Designing a minibinder for a DUF6314 domain-containing protein

The binder covers a surface of beta strands and adjoining loops on a DUF6314 domain-containing protein from Rhodobacterales, where hydrophobic side chains mingle with polar and charged ones. The 65-residue minibinder meets it with two helices, a strand and loops.

Target sequence: MPDLEEFVGDWTLTREIRDAYAGQNARFDGRACFSPGDGGLMYVERGVLCLPGQAPMTAERQYLWRQGPGGVEVFFNDGRFFHAIGPGDRPEAMHDCAPDRYHVRYDFAQWPRWTSVWQVSGPRKDYVMRSDFAPAG

Starting binder: MSDDERRRRAERAIESIGSVLAAFFGSGLRIRPPNATPEQRANVREAVRRLKRDDPHAQIELEED

The predicted pose of the binder on its target:
């Protein structure tokens, strides 16, 4: 895993969501930015979410990334802990929000290109979401 | 198109939108459907309402045009 400071700046972001629960696929294309703030890096993504048969939507969301004792800790915008990213090229993490289970795998082996893959399951959720990041310039 | 067909189409759209928006799990999600028809915007609004009803910690905002 890169040092937290190496994420600072702008990234192109493409995302594919394979939603088995609803039997559909969606795509998100946009940008992400990491900037110093709140004792770490503020993460903001913004782009266009496309779902076949629906009007396109712009979407924006935020996280906070902070260095912690066991790795980089990721927090929701409201300060709740989400997950931690450990060392190595392909760290994994879990986030339990009963009854749902979230699993993420990061891949930093092709830095500065990197990916995340979320696999989420629950009574009304069943999706895989892949995000591909590359430097924006 | 019958009223029943129109209602079923709206329900499918609402469920489809809501399922995908749930994949943006977390807080601080802001969405805007810039060129949506009134019907499409109503479907997005209802999908957002259902997400907030089903997860009281959801912080999702539909921006109006």
């Amino acid at each position: 895993m890169p040092d937290l400071e190496e994420f600072v700046g702008d990234w192109t972001l493409t995302r594919e969501i394979r939603d088995a629960y609803a039997g559909q696929n969606a795509r998100f294309d946009g940008r992400a930015c990491f900037s110093p703030g709140d004792g770490g890096l503020m993460y903001v993504e913004r782009g266009v979410l496309c779902l076949p048969g629906q009007a396109p939507m712009t979407a924006e969301r935020q996280y906070l990334w902070r260095q912690g004792p066991g790795g980089v800790e990721v927090f929701f915008n409201d300060g709740r802990f989400f997950h931690a990213i450990g060392p190595g090229d392909r760290p994994e993490a879990m986030h339990d929000c009963a009854p749902d289970r979230y699993h993420v795998r990061y891949d930093f082996a092709q830095w500065p290109r990197w990916t995340s893959v979320w696999q989420v399951s629950g009574p009304r959720k069943d999706y895989v979401m892949r995000s591909d990041f590359a430097p924006a310039g | 198109m019958s009223d029943d067909e129109r209602r079923r189409r709206a329900e499918r759209a609402i469920e489809s939108i809501g399922s995908v928006l749930a994949a943006f799990f977390g807080s601080g999600l802001r969405i805007r459907p810039p060129n949506a028809t009134p019907e499409q915007r109503a479907n997005v609004r209802e999908a957002v309402r259902r997400l907030k009803r089903d997860d009281p910690h959801a912080q999702i905002e539909l921006e109006e045009d």

All structures and changes in binding here come from a computational model, not from measurement. Each trial edits the running best binder, and edits are carried forward only where stated.

Trial 1. Q: What does A13T+L21V+A22V+L29N do to the starting design? A: Predicted affinity falls sharply. All four original residues only graze the target, yet the edited binder cannot be placed reliably. They may support the binder's own fold, but the contacts do not explain the loss.

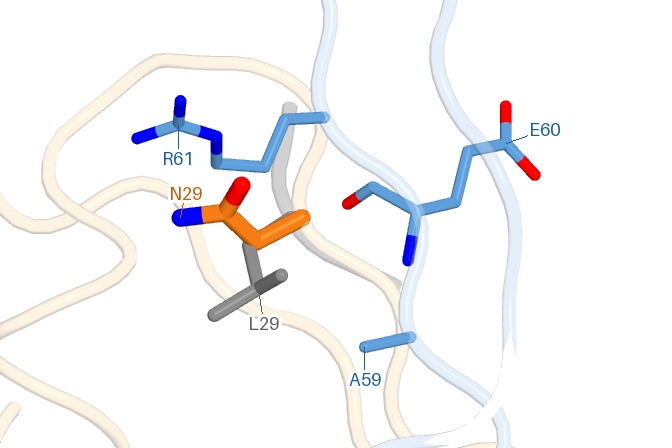
L29N beside target Ala59, Glu60 and Arg61, with the old side chain gray, the new one orange and target residues blue. Each close-up shows one of several predicted models, with close polar atoms joined by dashes; the discussion ignores those that don't recur across predictions.

Trial 2. Q: How does S19Y+A23E+G28R+L29D fare? A: The predicted effect is strongly negative, and no dependable bound arrangement emerges. Binder Ser19 originally hydrogen-bonds to target Asp19, while binder Ala23 rests against target Ile17 and Tyr127. Bulk or charge may fit poorly there, though no edit can be singled out.

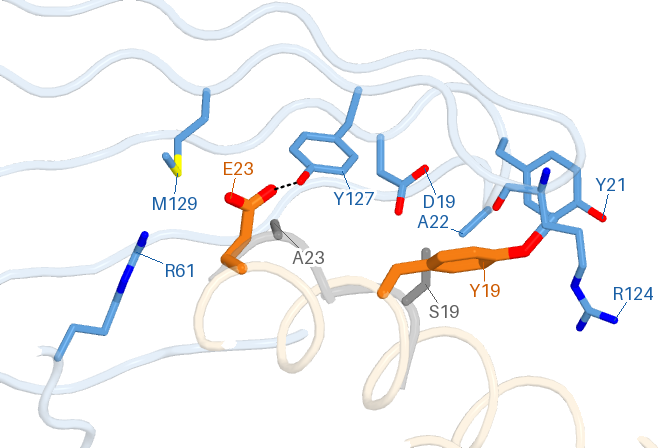
S19Y and A23E near target Asp19, Tyr21, Arg124 and Tyr127.

Trial 3. Q: What happens with V20I? A: Predicted affinity is essentially unchanged. Binder Val20 touches target Gln24, Ala26, Leu49 and Leu51. The larger isoleucine also reaches target Ile17 and Asp19, but valine apparently fills the patch well enough.

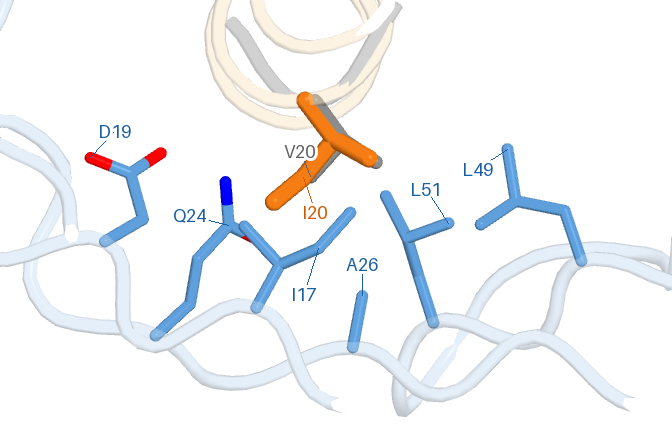
V20I among target Ile17, Asp19, Gln24, Ala26, Leu49 and Leu51.

Trial 4. Q: What follows from A23F+F24W+R32T+H57E? A: The set is predicted to destabilize the complex. Binder Phe23 adds contact with target Asp19, binder Trp24 hydrogen-bonds to target Glu45, and binder Glu57 forms a salt bridge with target Arg80. However, position 24 leaves target Ile17, and position 32 loses a hydrogen bond to target Thr58. The new polar pairings may not repay those losses.

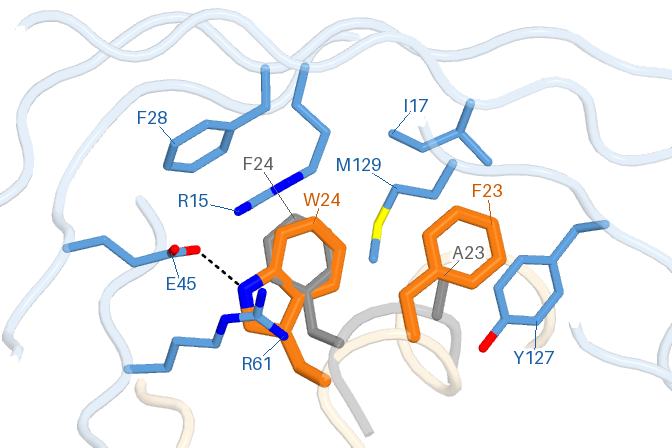
F24W and A23F near target Ile17, Phe28, Glu45 and Tyr127.

Trial 5. Q: How does A13M+L21M+F24W+F25H compare with the running best? A: Predicted affinity is much lower. Binder Trp24 again bonds to target Glu45, this time keeping Ile17, and binder Met13 lies against target Gly53 and Gln54. The smaller, more polar His25 loses target Phe76, and binder Ser16 and Val20 lose contacts with target Gln24. Reduced aromatic packing is one possible cause.

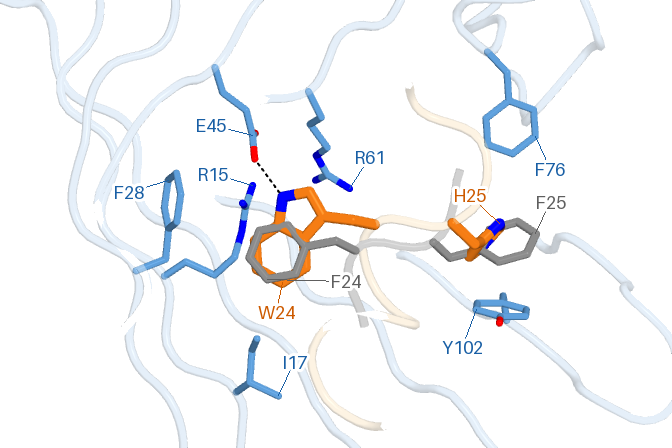
F24W and F25H near target Phe28, Glu45, Phe76 and Tyr102.

Trial 6. Q: What is the effect of V20L+G26N+V44S+Q59M? A: Predicted affinity falls steeply. Binder Leu20 trades target Gln24 for Ile17, while binder Ala23 and Phe24 lose target Ile17 and Phe28, respectively. Ser44 gives up valine's contact with target Met57, and Met59 lacks glutamine's hydrogen bond to target Asp78. The cost may be spread across these sites.

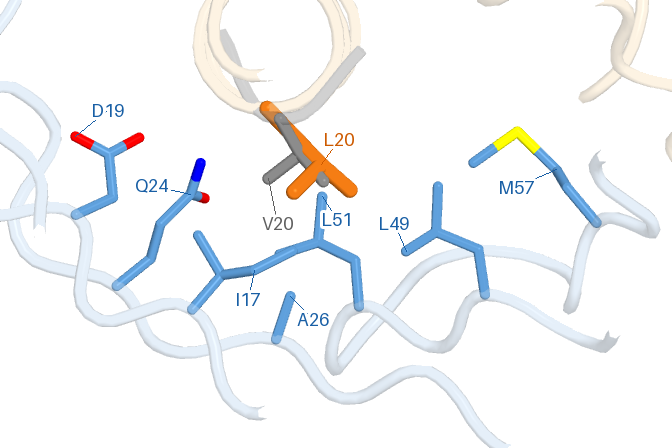
V20L among target Ile17, Ala26, Leu49 and Leu51.

Trial 7. Q: What does I31L+R32Y+Q40L+H57W bring? A: The predicted effect is negative. Binder Tyr32 adds a hydrogen bond to target Glu60, and binder Trp57 spreads over target Phe76, Arg80, His95 and Cys97. Meanwhile, binder Val44 loses target Met57, and binder Asp55 pairs with target Lys125 but approaches the like-charged Asp100. These mixed changes identify no single cause.

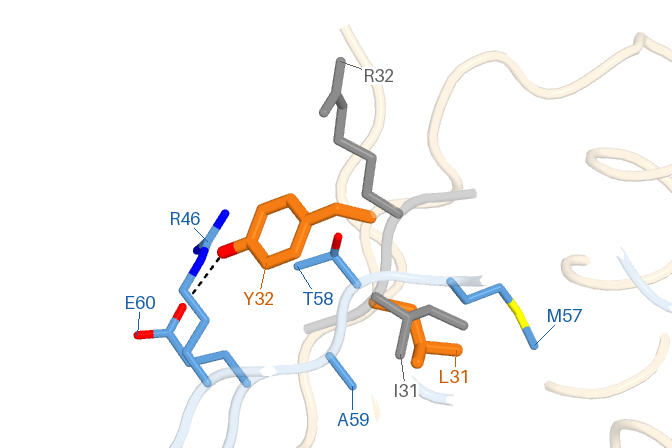
R32Y and I31L beside target Met57, Thr58, Ala59 and Glu60.

Trial 8. Q: What happens with F25Y? A: Predicted affinity rises, and this becomes the running best. The binder's loop residue keeps its ring against target Phe76, Phe82 and Tyr102. It adds packing and a hydrogen bond with target His95, and its backbone bonds to target Tyr63. Tyrosine's hydroxyl probably suits an aromatic pocket that also offers a polar partner.

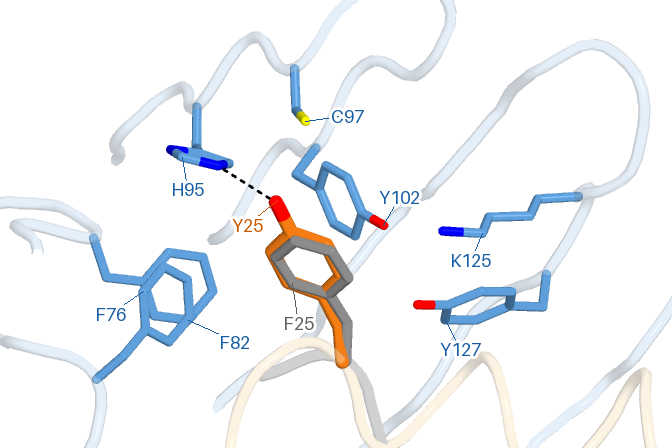
F25Y among target Phe76, Phe82, His95 and Tyr102.

Trial 9. Q: How does S27D fare? A: Predicted affinity is lower. This binder loop residue keeps its backbone bond to target Gln62 but shifts from target Arg61 and Tyr63 to Phe76 and Asn77. Its new negative charge sits near target Asp78, making repulsion a likely cause.

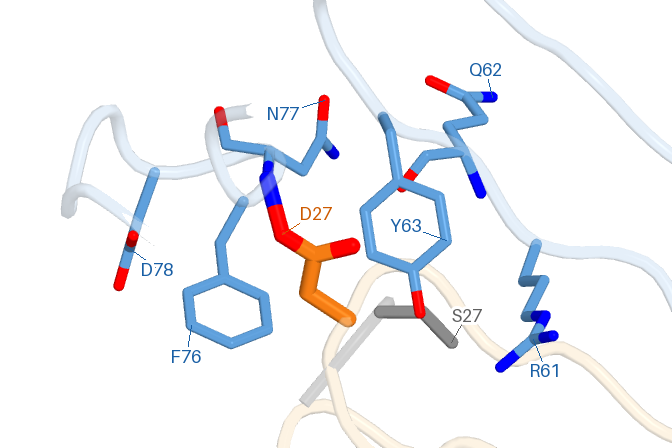
S27D near target Gln62, Phe76, Asn77 and Asp78.

Trial 10. Q: What does E15K do? A: The predicted effect is about neutral. Glu15, on the binder's first helix, has no lasting target contact, whereas lysine lies against target Tyr21. That extra touch seems to be worth little.

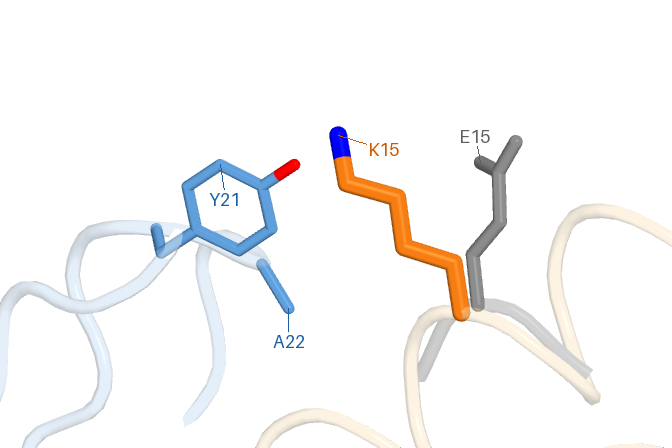
E15K beside target Tyr21 and Ala22.

Trial 11. Q: What comes of A13V+A23S+Y25F+S27D? A: These edits are predicted to destabilize the complex greatly. Binder Phe25 loses target Phe76 and the bonds to His95 and Tyr63, while binder Ser23 leaves target Ile17. Binder Asp27 gains a salt bridge to target Arg80 but again sits near Asp78. The earlier single edits suggest that positions 25 and 27 both contribute.

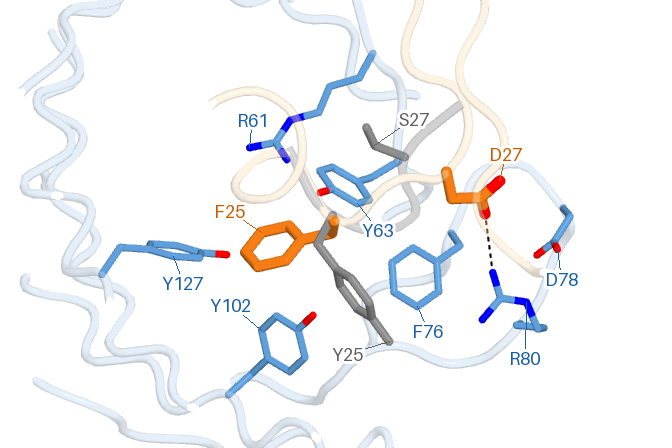
Y25F and S27D near target Tyr63, Phe76, Asp78 and Arg80.

Trial 12. Q: What is the effect of S16A? A: Predicted affinity holds about level. Alanine loses serine's side-chain hydrogen bond to target Gln24 but keeps the backbone one, so the hydroxyl appears dispensable.

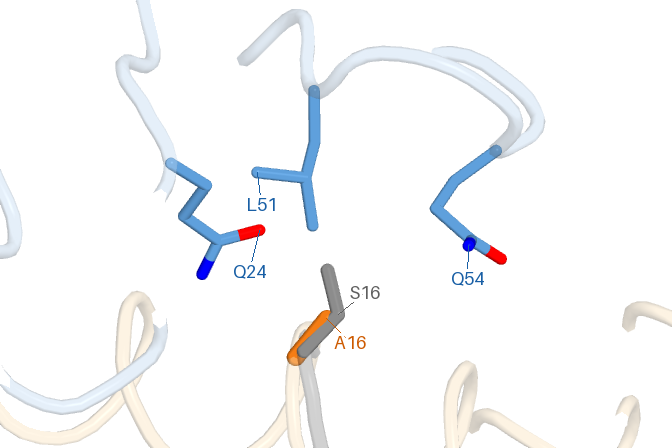
S16A near target Gln24, Leu51 and Gln54.

Trial 13. Q: How does V20I+Y25F+R30K+R41L compare? A: Predicted affinity falls. Binder Ile20 widens its contacts as before, and position 41 makes no persistent contact either way. Binder Phe25 loses target His95, Tyr63 and Phe76, and binder Lys30 keeps the backbone bond to target Glu60 without arginine's salt bridge. Removing the tyrosine is probably part of the cost.

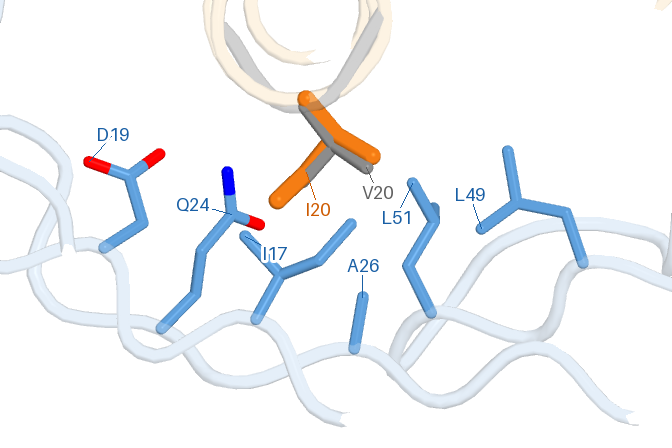
V20I with target Ile17, Asp19, Leu49 and Leu51.

Trial 14. Q: What happens with A23S? A: Predicted affinity hardly moves. Serine keeps target Tyr127 but loses Ile17, and binder Val20 and Phe24 also shed some packing. The contacts do not explain why this is tolerated.

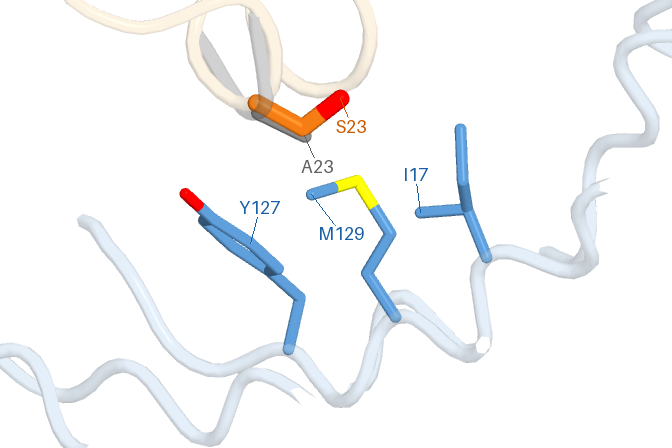
A23S beside target Ile17, Tyr127 and Met129.

Trial 15. Q: What follows from E15K+S16A+P33A+Q59D? A: The set is predicted to stabilize the complex and joins Tyr25 in the running best. Binder Lys15 and Ala16 make the contacts seen when each is tried alone, Ala33 only brushes target Pro56 and Met57, and position 59 releases target Asp78. Elsewhere, binder Ile17 gains target Met57, and binder Tyr25 and Ser27 add hydrogen bonds to target Arg61 and Gln62, respectively, although some packing is lost. Since E15K and S16A are each neutral, the gain may come from the other edits or from the combination.

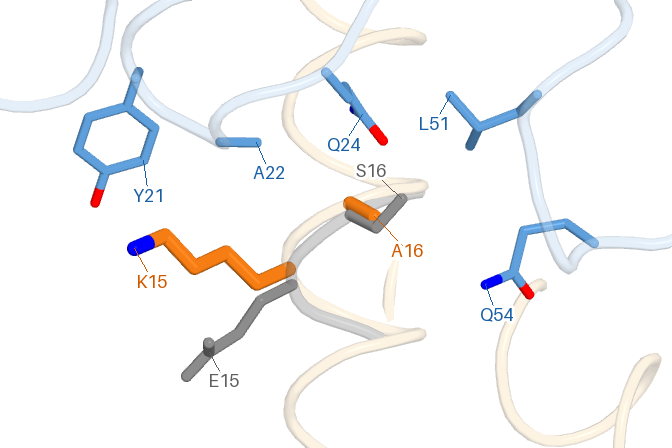
S16A and E15K near target Tyr21, Ala22 and Gln24.

Trial 16. Q: What does P34V do? A: Predicted affinity stays about the same. Binder Pro34 only skims target Pro56. Valine, which has the backbone NH that proline lacks, hydrogen-bonds to that residue's backbone and nestles against it and target Met57. Lost loop rigidity may offset the gain.

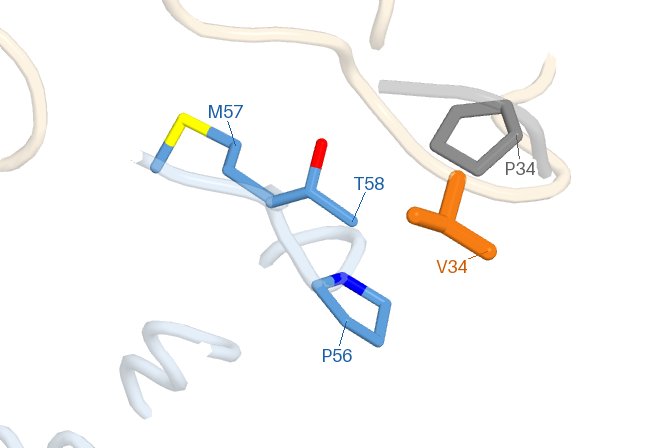
P34V beside target Pro56, Met57 and Thr58.

The best design overall comes from trial 15. It carries E15K+S16A+F25Y+P33A+Q59D, and its predicted affinity is higher than that of the starting design.

Final binder: MSDDERRRRAERAIKAIGSVLAAFYGSGLRIRAPNATPEQRANVREAVRRLKRDDPHADIELEED

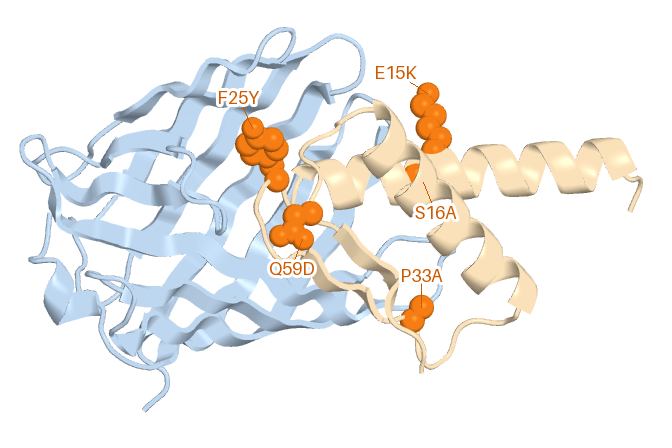
The final complex, with the target pale blue, the binder pale orange and side chains that differ from the start as orange spheres.

The predictions favor a binder that combines hydrophobic packing with backbone pairing. The clearest preference is tyrosine at binder position 25, with its ring among target Phe76, Phe82 and Tyr102 and a hydrogen bond to His95. Binder Phe24 covers target Ile17, Phe28, Leu49 and Arg61. Position 20 accepts valine or isoleucine, and positions 16 and 23 accept the small alanine or serine. Binder Ser27, Arg30 and Arg32 pair with the backbone of target Gln62, Glu60 and Thr58, while binder Ile17, Ile31 and Val44 gather around target Met57.

The predictions disfavor aspartate at binder position 27, near target Asp78, and removing the hydroxyl of Tyr25. Bulky or charged residues at 23, tryptophan at 24 and polar residues at 29 or 44 also merit caution, though they appear only alongside other edits. Extra contacts alone do not assure higher predicted affinity.